# A nanobody at the surface of a DUF6916 protein

The target is a DUF6916 domain-containing protein from Pseudomonadota, possibly one domain of it: MHPSLELFTPLLGTDFTVETQAGPVVLRLEGCTEAPRRGLPEQFRAPLSLIFSGPRQPILAQDNFAVEHPVLAHQVWCIAPVMPPLPGTQGSVATPPDRQRYQVLFA

The starting binder is a nanobody (VHH) of 119 residues: QVQLQESGGGLVQAGGSLRLSCAASGITISDNYVAWYRQTPGKQRERIAIILPDGDINYVDSVKGRFTISRDDAKNTMYLQMNSLIPEDTAVYYCNLISVSGGRVRMFWGRGTQVTVSS

The site on the target combines Met1, a helical stretch (Glu6, Leu7, Pro10, Leu11), Leu12 with the strand residues Gly13 and Thr14, and a segment from His69 to Ala73 whose loop carries Pro70 and Val71. Numbering runs sequentially along each chain, without an antibody scheme.

At the start, the binder's Tyr33 in CDR1 rests against target Val71, and its framework Arg47 hydrogen-bonds to the backbone of Pro70 and Val71. From CDR3, Val105 lies against target Thr14 and Pro70, and Met107 against Pro70.

Every structure and binding effect described here is predicted by computation, not measured. Each variant is built on the best design so far, called the parent, and compared with it. All edits are to the binder.

## CDR1 and the CDR3 loop

The annotation for p.Ser30Arg is affinity-enhancing, by prediction. Neither serine nor the longer, positively charged arginine holds a steady contact with the target from this CDR1 position. Elsewhere, binder Ile98 comes to rest against target Val71. The benefit may be indirect, but the contacts do not show how it arises. This variant becomes the parent.

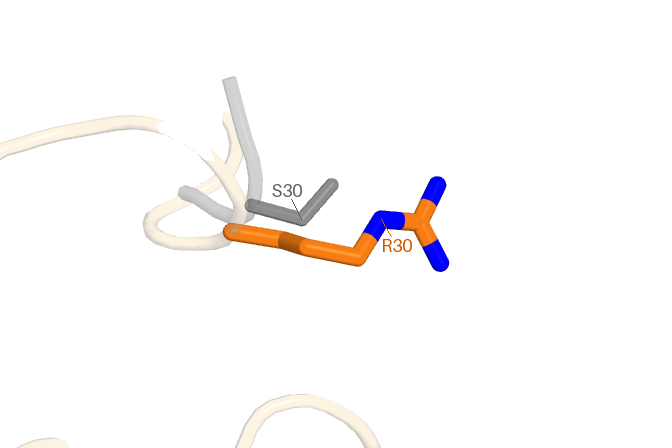
The p.Ser30Arg edit, with the old side chain gray and the new one orange; target residues, blue in these close-ups, are too distant to be drawn here. In every panel, a dashed line is a polar contact in that particular model; only those that persist from model to model count as bonds in the text.

What p.Gly103Ile produces is much weaker predicted binding. The CDR3 glycine only grazes target Leu12, Gly13 and Thr14, and with isoleucine the binder has no reliable modelled placement. Glycine allows backbone shapes that a side chain branched close to the backbone resists, so the loop may be strained. The edit is dropped.

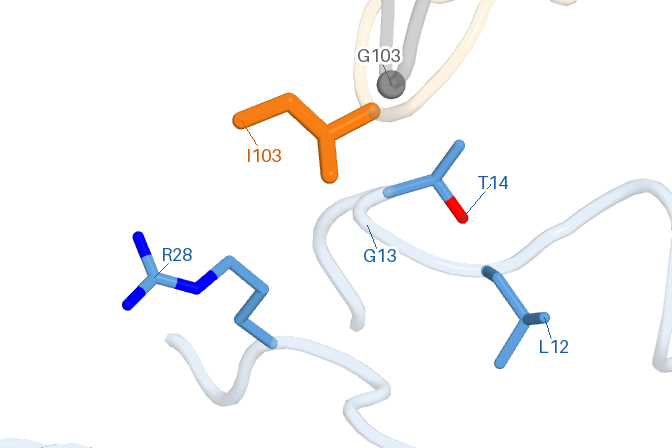
The p.Gly103Ile variant laid onto the parent's pose, with target Leu12, Gly13, Thr14 and Arg28.

Next door, p.Arg104Gln may leave the binder about as potent as the parent in predicted binding. Arginine just brushes target Thr14, and neutral glutamine keeps no lasting contact. Neither that touch nor the positive charge seems to contribute much, and the parent stays.

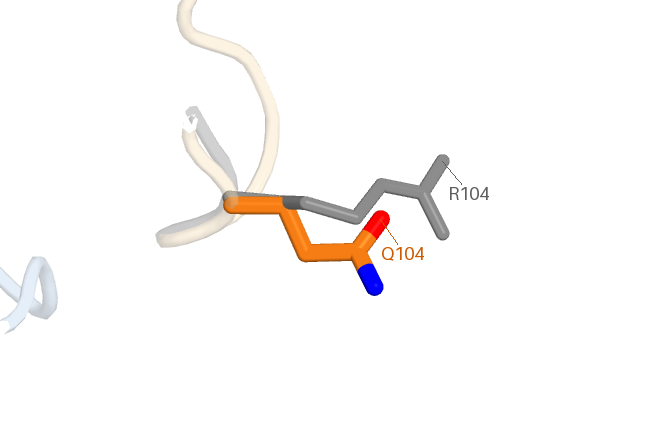
The p.Arg104Gln edit, with no target residue near enough to draw.

The pair p.Gly103Asn and p.Met107Ile is flagged as probably far looser than the parent in the prediction. Both lie in CDR3, where Gly103 skims target Leu12 to Thr14 and Met107 leans on Pro70. The variant has no trustworthy pose from which to read new contacts. Either the added polar side chain or the stiffer, branched one could be responsible, and neither is kept.

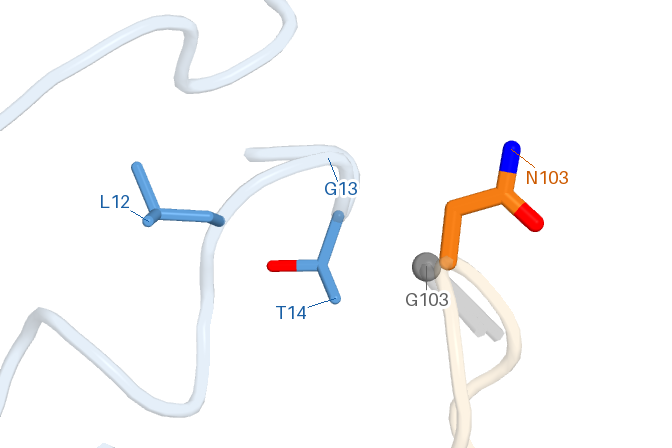
The p.Gly103Asn edit, with target Leu12, Gly13 and Thr14.

## CDR2 and the edge along Leu12 to Thr14

The predicted annotation for p.Ile50Ser is strongly affinity-reducing. In the parent, this CDR2 isoleucine sits against target Met1; with serine, the complex cannot be modelled with confidence. A small polar group probably leaves a gap where a nonpolar side chain fitted. Ile50 stays.

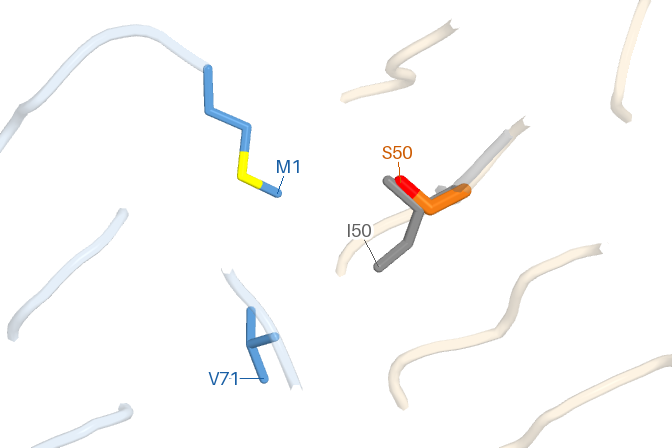
The p.Ile50Ser variant laid onto the parent's pose, with target Met1 and Val71.

With p.Gly103Tyr, the computed result is weaker binding. Where glycine only skirts target Leu12 to Thr14, tyrosine settles against Gly13. Binder Pro53 also gains contact with target Leu7, Pro10 and Val71, while binder Asn58 leaves Met1. These distant changes suggest that the binder shifts to accommodate the ring, and that the new contacts do not repay the cost. The parent is retained.

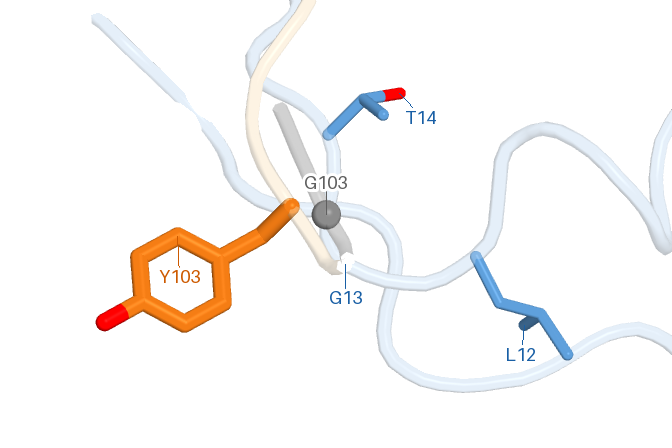
The p.Gly103Tyr edit, with target Leu12, Gly13 and Thr14.

Together, p.Asp54Glu and p.Gly103Glu may render the binder far less potent than the parent in modelled binding. Asp54 in CDR2 lightly touches target Glu6, as Gly103 does Leu12 to Thr14, and the variant finds no dependable pose. A longer acid could bring like charges closer at Glu6, or glutamate could disturb the CDR3 loop. The effects cannot be separated, and both edits are discarded.

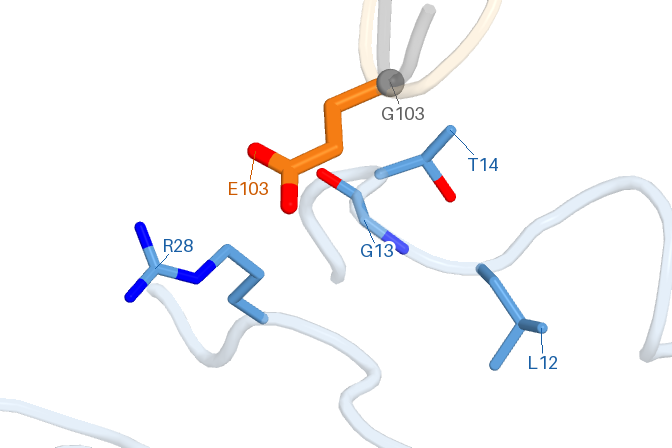
The p.Gly103Glu edit, its variant laid onto the parent's pose, with target Leu12, Gly13, Thr14 and Arg28.

## Around Pro70 and Val71

The flag on p.Met107Gln reads probably tighter than the parent, as computed. Glutamine lies against target Pro70 just as methionine does, and binder Asn58 gains a hydrogen bond to the backbone of target Met1. Glutamine is similarly long and unbranched near the backbone, so it may preserve the packing while offering a polar tip to water. How it influences Asn58 is unclear. This variant becomes the parent.

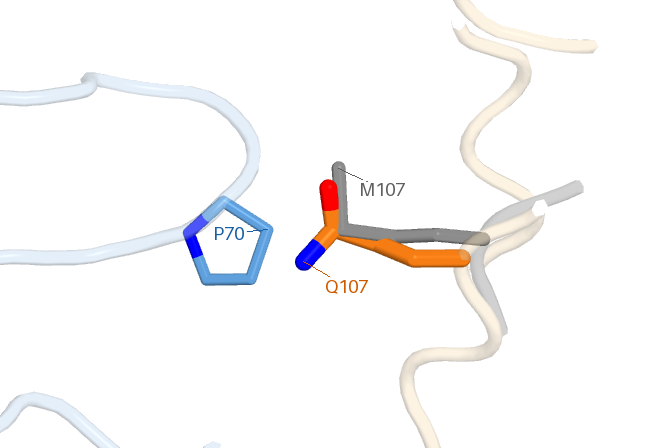
The p.Met107Gln edit, with target Pro70.

For p.Tyr33Phe, the predicted annotation is strongly affinity-reducing. Tyrosine contacts target Val71, whereas phenylalanine reaches Pro10 and Leu11 as well. Binder Leu52, Pro53 and Asp54 also come against target Leu7, Pro10 and Glu6, respectively. However, binder Arg47 loses its hydrogen bond to the Pro70 backbone, and target Met1 loses both its packing with Leu52 and its hydrogen bond from Asn58.

Only a hydroxyl has been removed, so that group may help set how the binder sits, although it shows no hydrogen bond to the target. Extra nonpolar contact does not guarantee a better design, and Tyr33 stays.

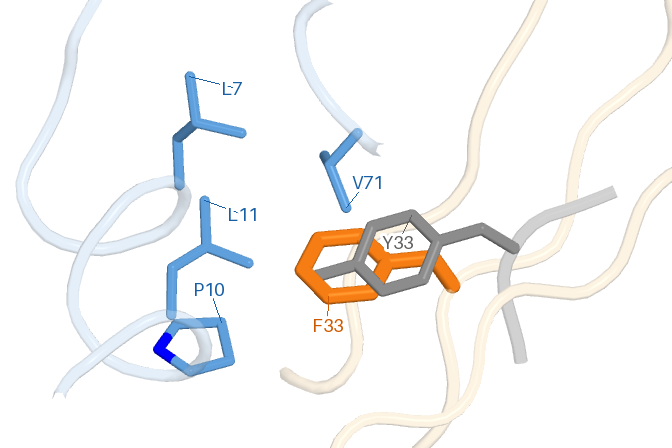
The p.Tyr33Phe edit, with target Leu7, Pro10, Leu11 and Val71.

What p.Arg104Glu produces is essentially unaltered predicted binding. The faint touch on target Thr14 disappears, and glutamate forms no steady contact in its place. With positive, neutral and negative side chains faring alike, this position probably faces mostly solvent. The parent keeps its arginine.

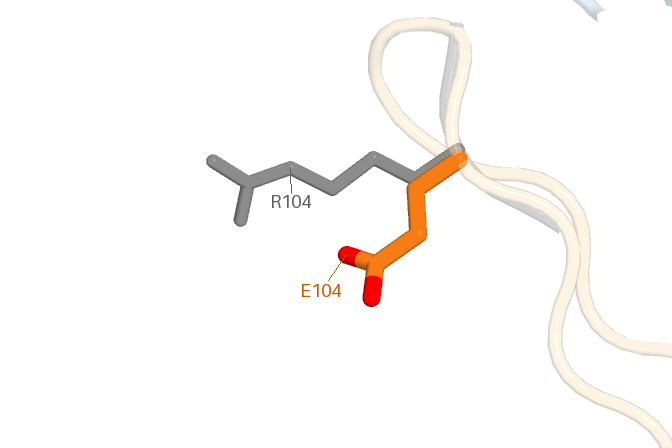
The p.Arg104Glu edit, with no target residue near enough to draw.

By prediction, p.Tyr33Leu may make the binder much less potent at binding than the parent. Leucine still meets target Val71 and adds Leu11, but the binder adopts a different pose. As with phenylalanine, a nonpolar side chain alone seems insufficient to hold the parent's arrangement. The edit is not kept.

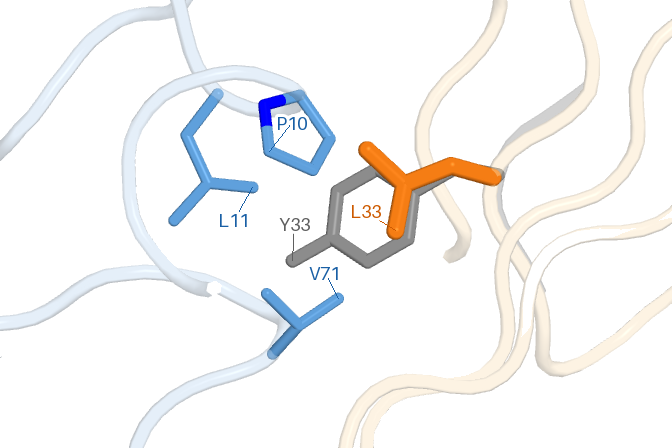
The p.Tyr33Leu edit, with the parent laid onto the new pose and target Pro10, Leu11 and Val71 drawn.

The edit p.Ile50Phe is flagged as probably much looser than the parent in the model. In this parent, isoleucine lightly touches target Met1 and Val71; phenylalanine only grazes Val71. Binder Leu52 and Asn58 both lose their hold on Met1, including the backbone hydrogen bond. Taken with the serine result, this suggests a space suited to isoleucine, which a bulky ring distorts. Ile50 remains.

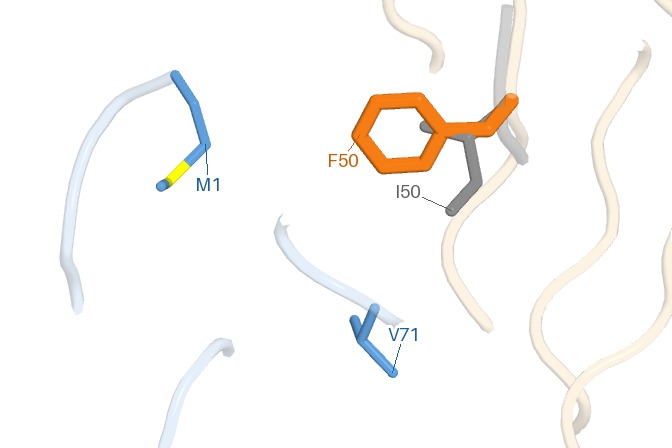
The p.Ile50Phe edit, with target Met1 and Val71.

## The CDR3 tip and the Val71 patch

The computed annotation for p.Gly103His is roughly affinity-neutral. In place of glycine's glancing contacts, histidine hydrogen-bonds to the backbone of target Leu12 and lies against Gly13. Size alone therefore cannot explain the earlier losses at this position. The hydrogen bond may just offset the cost of giving up glycine, a compensation that isoleucine and tyrosine do not show. With no clear gain, the parent stays.

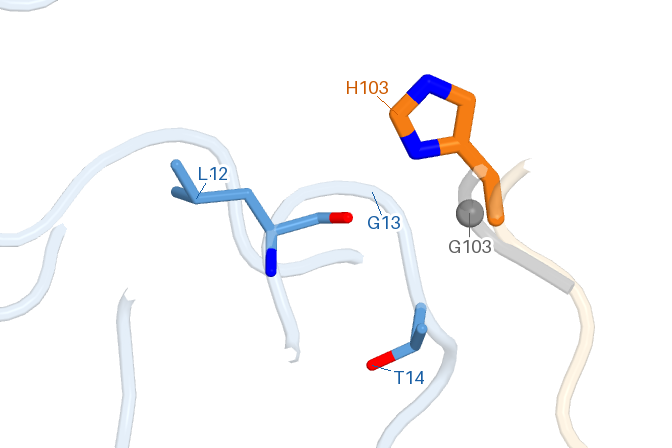
The p.Gly103His edit, with target Leu12, Gly13 and Thr14.

What p.Tyr33Asp brings is far weaker predicted binding. The ring that rests on target Val71 gives way to a short acid, and no convincing pose emerges. Burying a charge beside nonpolar residues is costly, and aspartate, like phenylalanine and leucine, lacks tyrosine's combination of ring and hydroxyl. The edit is dropped.

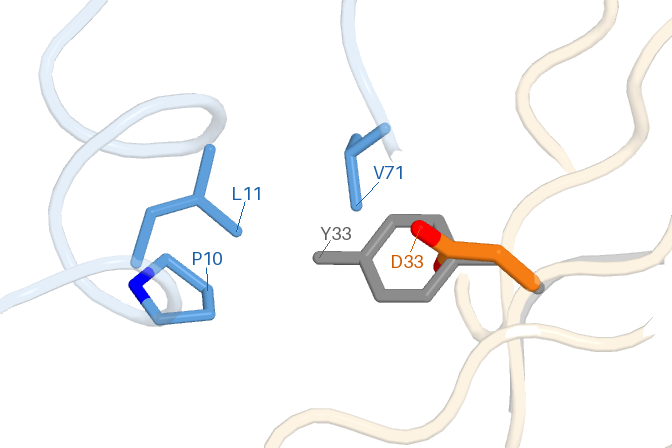
The p.Tyr33Asp variant laid onto the parent's pose, with target Pro10, Leu11 and Val71.

The edit p.Ile98Leu may render the binder far less potent than the parent in computed binding. This CDR3 isoleucine nestles against target Pro70 and Val71, while the leucine variant cannot be placed reliably. The two residues are isomers that differ in where they branch, so exact shape probably matters, either against the target or in supporting the loop. Ile98 is retained.

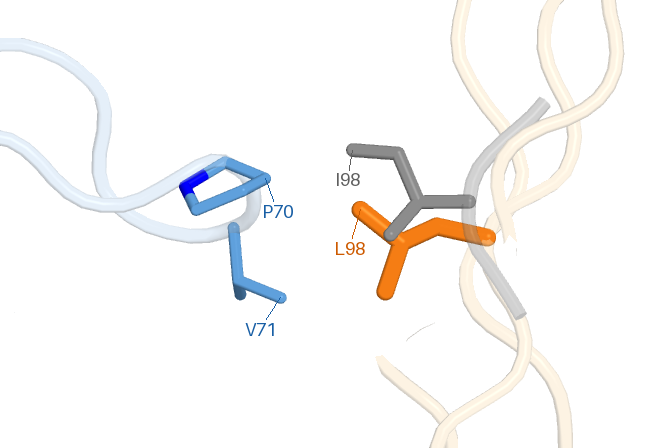
The p.Ile98Leu edit, with target Pro70 and Val71.

## CDR2 and the helical face

The pair p.Pro53Leu and p.Ile57Thr is flagged as probably tighter than the parent, by prediction. In CDR2, Pro53 has no steady target contact in the parent, whereas leucine reaches target Pro10. Position 57 makes no steady contact as either isoleucine or threonine. Binder Leu52 gains contact with target Leu7, while Asn58 loses its hydrogen bond to Met1 and binder Val100 leaves target Leu11.

Nonpolar packing along the helix is a plausible source of the gain, but neither edit is tested alone, so the credit belongs to the pair. Both pass into the new parent.

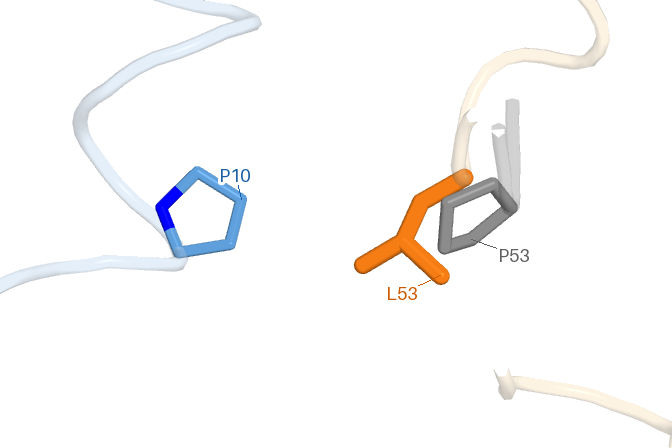
The p.Pro53Leu edit, with target Pro10.

The predicted annotation for p.Ile50Trp with p.Gly103Ser is strongly affinity-reducing. Ile50 now rests on target Val71 and Gly103 still skims Leu12 to Thr14, but the variant has no reliable pose. Tryptophan may crowd the interface, as phenylalanine seems to, and serine may restrict the CDR3 loop. Their shares are unknown, and neither is kept.

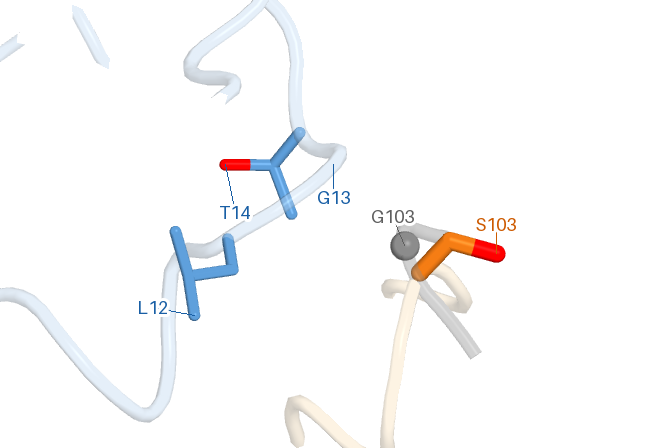
The p.Gly103Ser edit, with target Leu12, Gly13 and Thr14.

## The whole interface

The best design carries p.Ser30Arg, p.Pro53Leu, p.Ile57Thr and p.Met107Gln. It is predicted to bind far better than the starting nanobody, with a confidently modelled interface.

Its sequence is: QVQLQESGGGLVQAGGSLRLSCAASGITIRDNYVAWYRQTPGKQRERIAIILLDGDTNYVDSVKGRFTISRDDAKNTMYLQMNSLIPEDTAVYYCNLISVSGGRVRQFWGRGTQVTVSS

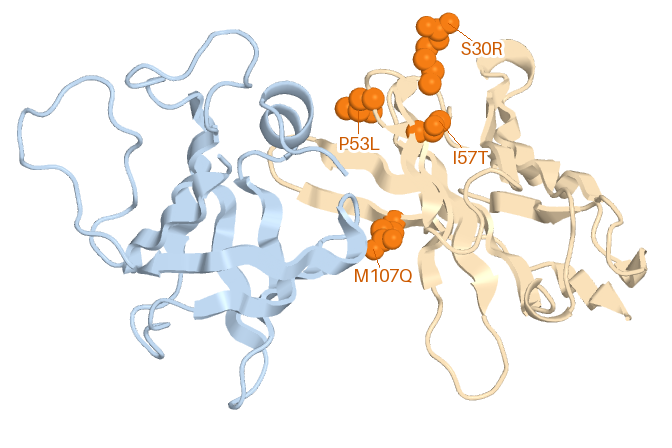
The final complex, with the target pale blue, the binder pale orange and the side chains that differ from the start as orange spheres.

## What this target wants from a binder

The predictions favor a close fit around target Pro70 and Val71. Binder Tyr33, Ile50 and Ile98 meet Val71, while Ile98, Val105 and Gln107 cover Pro70, with Val105 also reaching Thr14. Arg47 hydrogen-bonds to the backbone of Pro70 and Val71 and lies against Ala73. The preferred side chains are tyrosine, hydroxyl included, at 33, isoleucine at 50 and 98, and glutamine over methionine at 107. Arg47 and Val105 are never varied, so their requirements are untested.

Along the helix, the favored design sets Leu52 against target Leu7 and Leu53 against Pro10, with Asn58 beside Met1. Thr57, which arrives with Leu53, and Arg30 are favored without steady contacts of their own. Position 104 accepts either charge or none, while 103 is best left as glycine or changed to histidine.

The predictions argue against shrinking or enlarging Ile50, placing isoleucine or tyrosine at 103, and assuming that a conservative swap at Tyr33 or Ile98 is harmless. They also caution against chasing new contacts that unsettle the fit around Pro70, Val71 and Met1.